Mutating a minibinder against a MarR family regulator

The target is a MarR family DNA-binding transcriptional regulator from Caenispirillum bisanense.

Target sequence: MSLFRPDASIGFLTTDVSRLIRRAFERELAASDLPLTVGQARTLAYVVAHAGRRQSALAERMGIEPMTLVNFLDQLEQLGLVERRPHPSDRRAKTVHTTPAAEPLLAALDAIAGRVRARVVAGLTPRRVDALIDTLEHIRDGLTGGEDAS

Starting binder: SSLSDEELVKKLRELFYEFFKEQLGEKIAENYAKNFTVEQLGTLMVAYYLVKKEKGIKFSKKSERIFKIALALYLEYLKRKKEKEKKS

Backbone model:
């Protein structure tokens, strides 16, 4: 009769919630007059969250193709917002960093993210929000093997 | 008397440049001036100011004066833009 189980419902819900949160962020970004596309803004946020990580690790964490990340990083570097440095222990790899020029944009993005988060967690207790985050991190770590092993 | 639209934009860009120069240095301020519109610069200035204030960071008297004047003129700019959109 039904082909779906409770774990299949988890897959549908996380997909839908992810898409809805991204659309909320896109609408806030579009209304903000910020000089960034959604892809650029998301990339900048990941660079901040994973400062000094390898480019390849960032692309994997974001779930995008390596060349897509390279294009966003090129655009952000042209704006003076990020820089790439040689990896300290693997000279063929690059690490990614924000610059001081990113501070005003990051401030604006933080305000947008805060408004979106407030809408997402509306009606939830802090305890339930923390439990949700812990659960999602556990699932992600199990599916990806946790933090970057290399 | 009131500034023309062109004079208002010119004055705003001067104030945004001075604000970001005080905060981030001349090189970054020049890059911002080249790459961003008046609306983008206004959004960035306000967001930067509010986040720094929330964190308890104090601005110099000069930076506070620049911000207050720039904000007042920026609100006038947005008012004129809204009025032009209603006419179109």
């Amino acid at each position: 009769m039904s082909l779906f189980r409770p774990d299949a419902s988890i897959g549908f819900l996380t997909t839908d919630v992810s898409r809805l949160i991204r659309r909320a962020f896109e609408r806030e970004l579009a209304a903000s007059d910020l000089p960034l596309t959604v892809g650029q803004a998301r990339t900048l946020a990941y660079v901040v969250a994973h400062a000094g990580r390898r480019q390849s690790a960032l692309a994997e964490r974001m779930g995008i193709e390596p060349m897509t990340l390279v294009n966003f990083l090129d655009q952000l570097e042209q704006l003076g917002l990020v820089e790439r440095r040689p990896h300290p222990s693997d000279r063929r790899a690059k690490t990614v960093h924000t610059t001081p020029a990113a501070e005003p944009l990051l401030a604006a993005l933080d305000a947008i993210a805060g408004r979106v988060r407030a809408r997402v967690v509306a009606g939830l207790t802090p305890r339930r929000v923390d439990a949700l985050i812990d659960t999602l991190e556990h699932i992600r770590d199990g599916l990806t093997g946790g933090e970057d092993a290399s | 008397s009131s500034l023309s639209d062109e004079e208002l934009v010119k004055k705003l860009r001067e104030l945004f440049y001075e604000f970001f120069k005080e905060q981030l240095g001349e090189k970054i301020a020049e890059n911002y001036a080249k790459n961003f519109t008046v609306e983008q610069l206004g959004t960035l200035m306000v967001a930067y100011y509010l986040v720094k204030k929330e964190k308890g960071i104090k601005f110099s008297k000069k930076s506070e004066r620049i911000f207050k004047i720039a904000l007042a003129l920026y609100l006038e700019y947005l008012k004129r833009k809204k009025e032009k959109e209603k006419k179109s």

All structures and binding changes here are computed predictions, not measurements.

The first mutant combines L24F and K52L. Leu24, in the binder's first helix, rests on the target's Pro104, while Lys52, in its third helix, forms a salt bridge with the target's Glu103. Predicted binding is greatly reduced, and no reliable complex emerges. A bulkier side chain or the lost charge pair could be responsible, and this mutant cannot separate them.

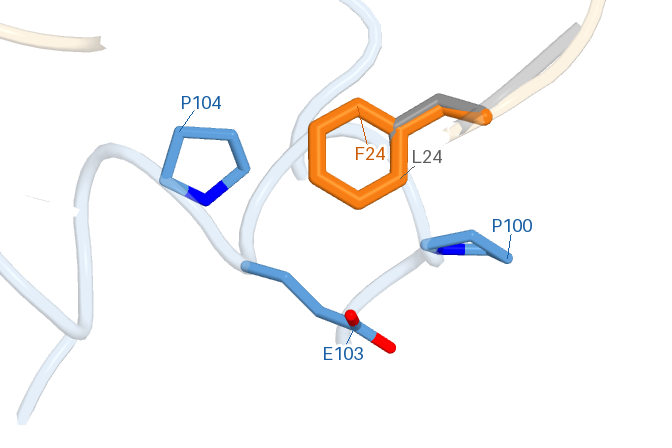
L24F overlaid on the earlier pose near target Pro100, Glu103 and Pro104, with the old side chain gray, the new one orange and the target's residues blue. Here and below, any dashes link polar atoms that lie close in one sampled model; some don't hold up in repeat predictions, and the text doesn't count them.

L44R changes a third-helix leucine that lies against the target's Pro104 and Leu105. The mutant is predicted to bind far worse, with no dependable placement on the target. That patch is nonpolar, and arginine probably cannot bury its charge there.

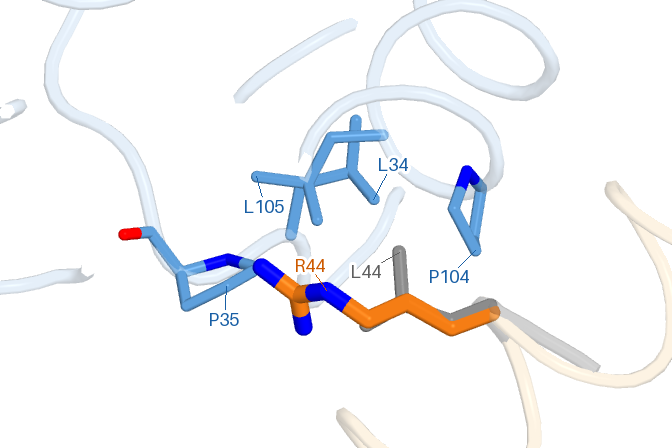
L44R overlaid on the earlier pose, with target Leu34, Pro35, Pro104 and Leu105.

In the binder's second helix, I28K replaces an isoleucine that covers the target's Pro100 and Ala101. The modelled interaction gets much weaker, and the docking becomes uncertain. Lysine presumably matches these small nonpolar residues less well than a branched hydrocarbon does.

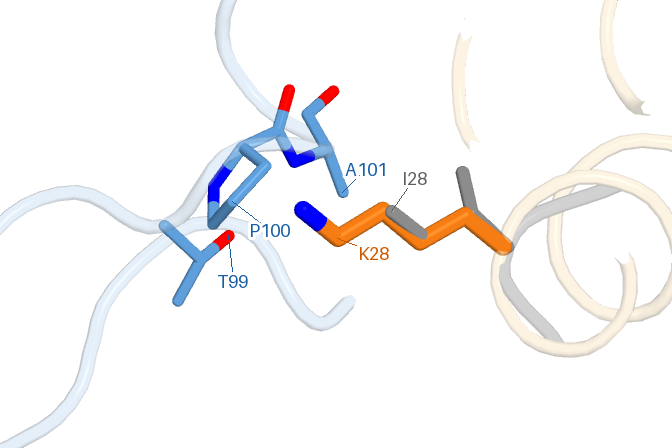
I28K overlaid on the earlier pose, with target Thr99, Pro100 and Ala101.

Next comes L24F alone, again altering the leucine on the target's Pro104. It is predicted to impair binding severely, leaving no trustworthy pose. Phenylalanine is also hydrophobic, so size or shape is the likely problem. This mutation could account for the first result by itself, which leaves the importance of Lys52 unsettled.

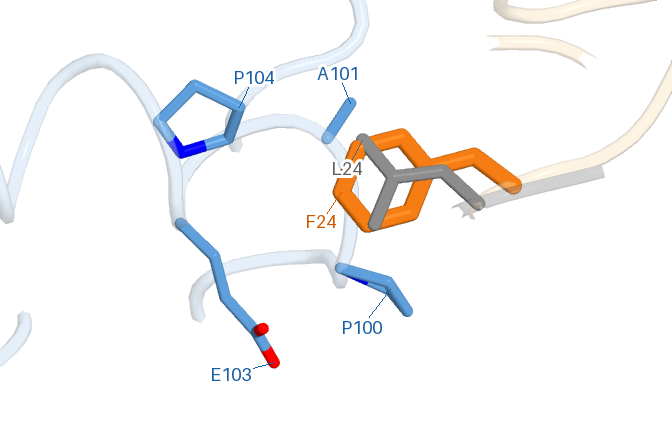
L24F beside target Pro100, Ala101, Glu103 and Pro104.

N31A and Q40R arrive together. The binder's Asn31 hydrogen-bonds to the backbone of target Leu79, and its Gln40 lies on target Pro35. Predicted binding drops sharply, and the binder has no convincing position. Alanine cannot make the side-chain hydrogen bond and arginine may crowd the proline, but neither can be singled out.

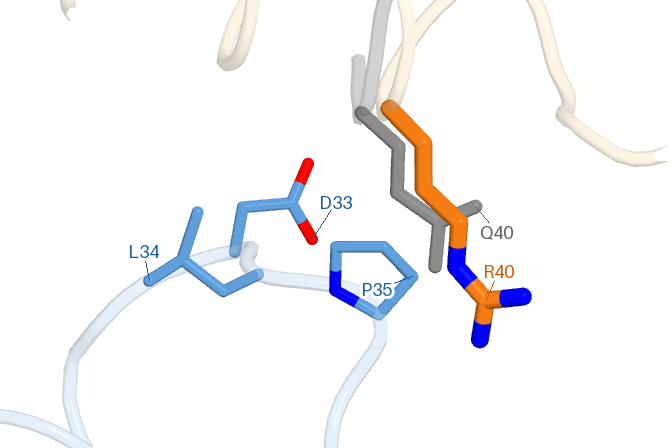
Q40R beside target Asp33, Leu34 and Pro35.

Y48H changes a third-helix tyrosine that lies across the target's Glu103 and Pro104. This is predicted to weaken binding greatly, with no well-defined complex. Aromatic rings often stack on proline, and histidine may be too small and polar to cover the same surface.

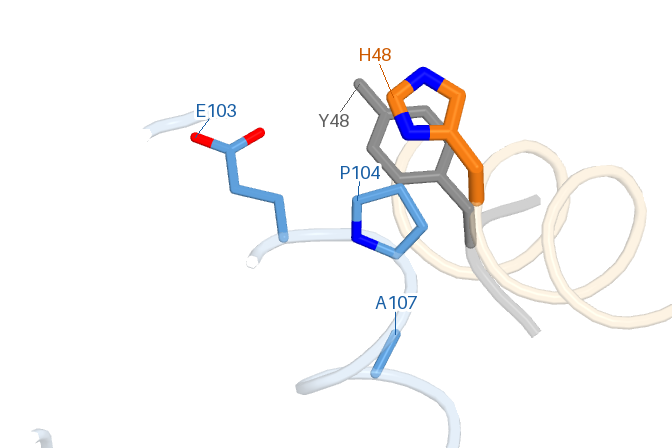
Y48H beside target Glu103, Pro104 and Ala107.

N31D and Y48D put aspartates in place of the asparagine bonded to target Leu79 and the tyrosine over Glu103 and Pro104. The pair is predicted to bind much worse, again without a credible pose. Asp31 cannot normally donate a hydrogen bond, while Asp48 removes the ring and would bring negative charge toward Glu103. Either might be enough.

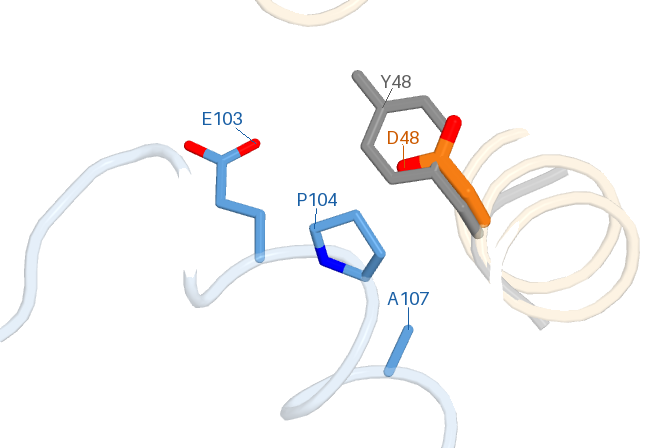
Y48D overlaid on the earlier pose, with target Glu103, Pro104 and Ala107.

Further along the third helix, V51K replaces a valine touching the target's Ala107. Predicted binding is improved, and this mutant becomes the incumbent. Lys51 keeps the Ala107 contact and reaches the target's Asp110 to form a salt bridge. That pairing probably outweighs two side effects: the binder's Glu54 now sits near the like-charged Asp110, and its Thr43 loses contact with target Leu34.

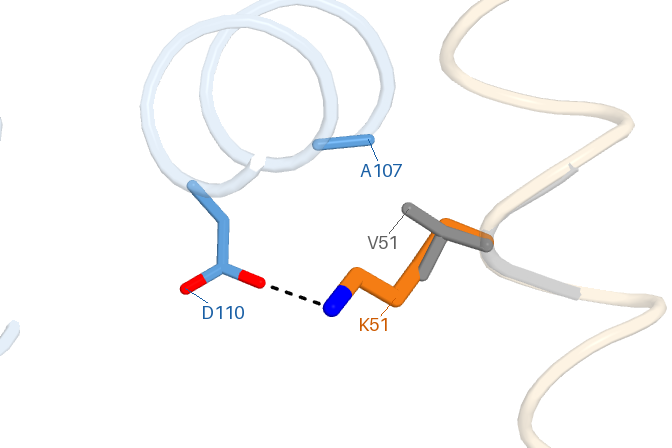
V51K beside target Ala107 and Asp110.

On that background come E39S, at a glutamate lying against the target's Asp33, and K51R, at the lysine contacting Ala107 and Asp110. Predicted binding is essentially unchanged, so the incumbent stays. Ser39 still touches Asp33, and Arg51 preserves both the Ala107 contact and the salt bridge. Either long, basic side chain seems to serve at 51, although the two mutations could offset each other.

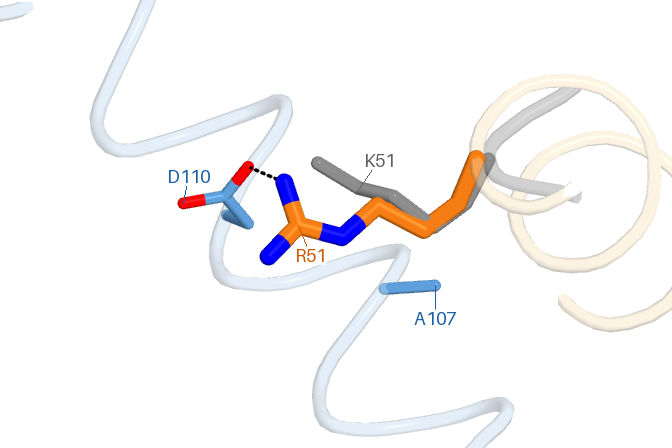
K51R beside target Ala107 and Asp110.

F36Y adds a hydroxyl to a phenylalanine in a binder loop, whose ring meets the target's Pro35. The modelled interaction is about as strong as before, and the mutation is not kept. Tyr36 makes the same contact, suggesting that the hydroxyl neither helps nor obstructs.

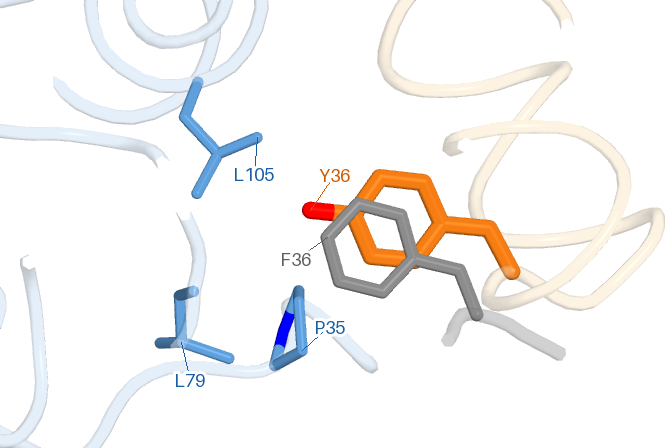
F36Y beside target Pro35, Leu79 and Leu105.

L24F and L44R are now combined on the incumbent, replacing the leucine on target Pro104 and the one on Pro104 and Leu105. The mutant is predicted to bind far worse and cannot be placed reliably. Each mutation did the same alone, and the Lys51 salt bridge apparently cannot compensate for disturbing this nonpolar patch.

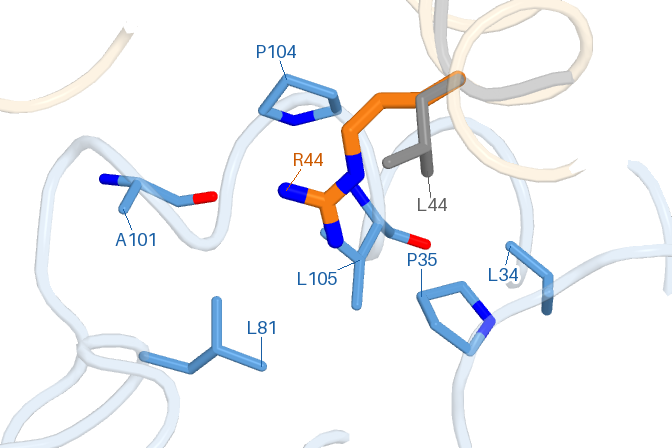
L44R overlaid on the earlier pose, with target Leu34, Pro35, Leu81, Ala101, Pro104 and Leu105.

Y32K alters a second-helix tyrosine that hydrogen-bonds to the backbone of target Ala101 and leans on Pro104. Predicted binding falls steeply, and the arrangement of the chains becomes uncertain. A flexible, charged lysine is probably a poor substitute for a rigid ring that both covers the proline and positions a hydroxyl.

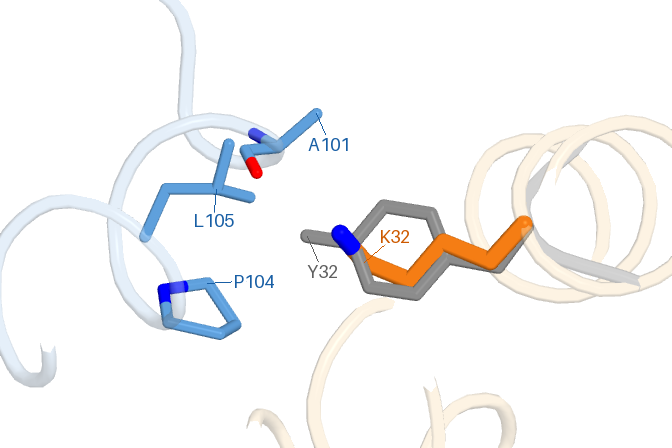
Y32K overlaid on the earlier pose, with target Ala101, Pro104 and Leu105.

N31I returns to the binder's Asn31, which in the incumbent only grazes target Leu79. The mutation is predicted to weaken binding greatly. Ile31 grazes Leu79 too, so the contacts do not explain the loss. Like alanine and aspartate, isoleucine lacks the amide that bonded to the target backbone in the starting design, which may matter.

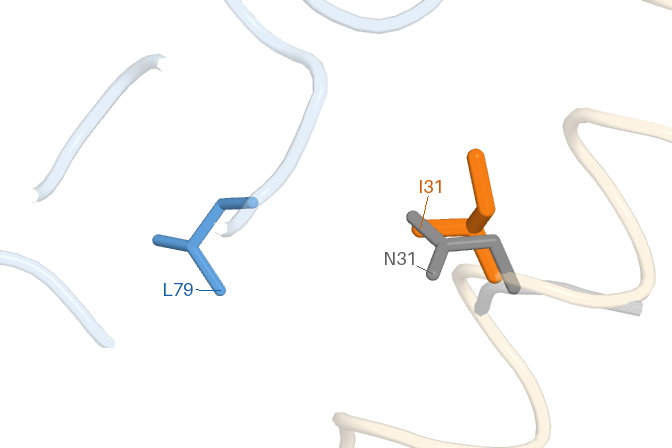
N31I beside target Leu79.

The next mutant pairs Q40H with K81R. Gln40 lies against the target's Asp33 and Pro35, while Lys81, in the binder's fourth helix, has no consistent target contact. The modelled interaction gets stronger, and both mutations pass into the new incumbent. His40 sits on Leu34 and Pro35, and Arg81 forms a salt bridge with Asp33. The binder's Thr43 also gains contact with Asp33 and Leu34, and its Tyr32 with Ala101. The new charge pair is an appealing explanation, but neither mutation is tested alone.

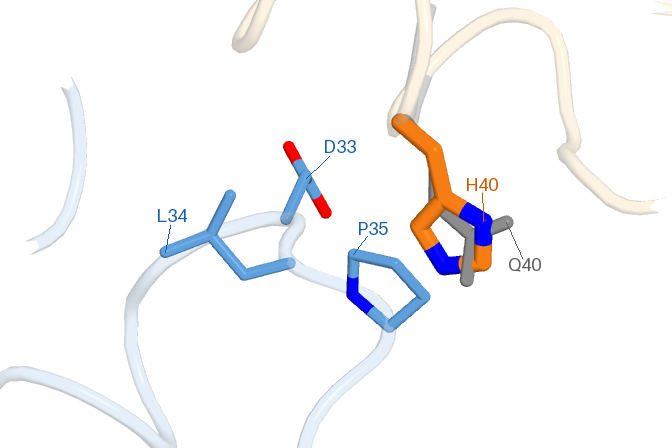
Q40H beside target Asp33, Leu34 and Pro35.

F20V and E39A shrink the first-helix phenylalanine touching target Pro104 and the glutamate against Asp33. Together they are predicted to improve binding, and the mutant takes over as incumbent. Val20 makes no lasting target contact, but the binder's Met45 now reaches Pro104. Ala39 still touches Asp33, and His40 loses Leu34. Removing an acid beside Asp33 could help, though E39S brought no net gain alongside K51R, so repacking around Pro104 may matter as much.

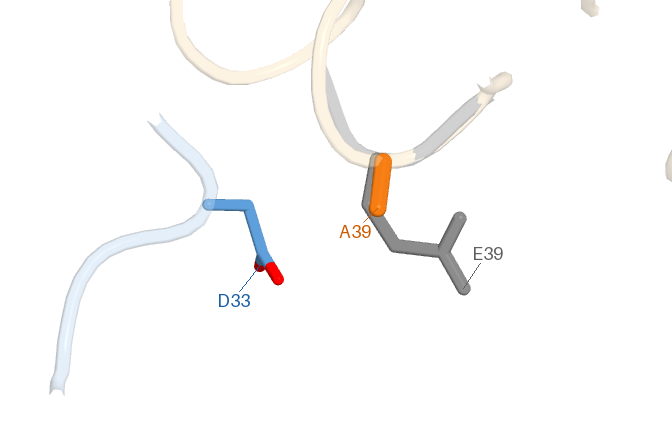
E39A beside target Asp33.

E22D shortens a first-helix glutamate with no regular target contact, and H40Q restores glutamine where histidine touches the target's Asp33 and Pro35. Predicted binding is about the same, and the incumbent stands. Asp22 likewise makes no regular contact, while Gln40 retains only Pro35. Histidine thus seems dispensable, hinting that Arg81 supplied more of the earlier gain.

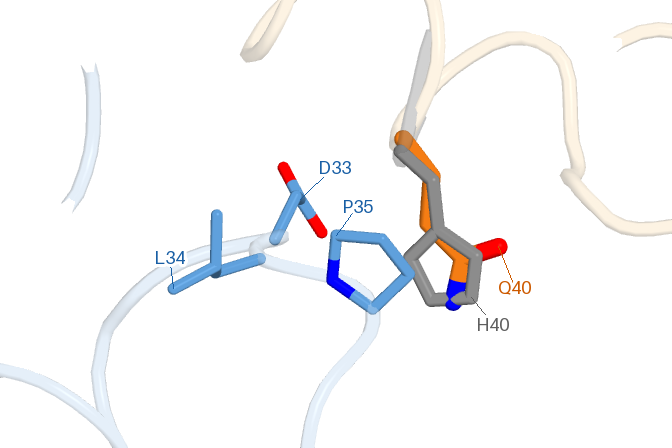
H40Q beside target Asp33, Leu34 and Pro35.

The best design carries F20V, E39A, Q40H, V51K and K81R. It is predicted to bind far better than the starting binder, with a confidently modelled interface.

Final binder: SSLSDEELVKKLRELFYEFVKEQLGEKIAENYAKNFTVAHLGTLMVAYYLKKKEKGIKFSKKSERIFKIALALYLEYLKRRKEKEKKS

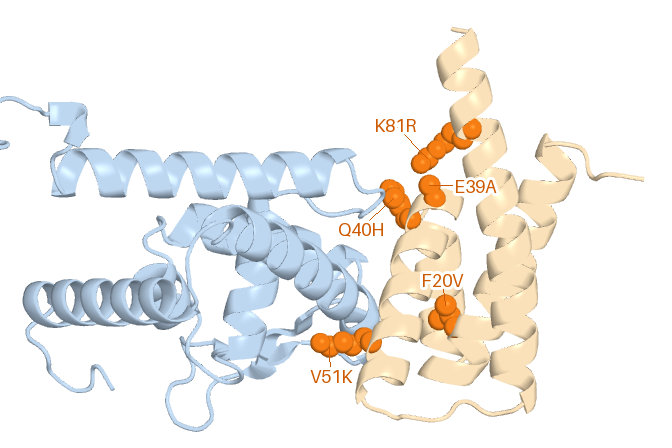
The final complex, with the target pale blue, the binder pale orange and the side chains that differ from the start as orange spheres.

The predictions favor a closely fitted, uncharged surface over the target's Pro100, Ala101, Pro104 and Leu105. On the binder, that means aliphatic Leu24, Ile28 and Leu44, with tyrosine rings at 32 and 48. Asn31 is worth keeping for its bond to the Leu79 backbone. Against the target's Pro35, position 36 accepts phenylalanine or tyrosine, and position 40 appears to accept glutamine or histidine.

Around this core, the predictions favor long basic side chains facing the target's acids: lysine or arginine at 51 for Asp110, and probably Arg81 for Asp33. Lys52 pairs with Glu103, though its contribution is not isolated. The smaller Val20 and Ala39 are favored as a pair. The changes to avoid are positive charge at 28, 32 or 44, phenylalanine at 24, a smaller polar residue at 48, and loss of the amide at 31.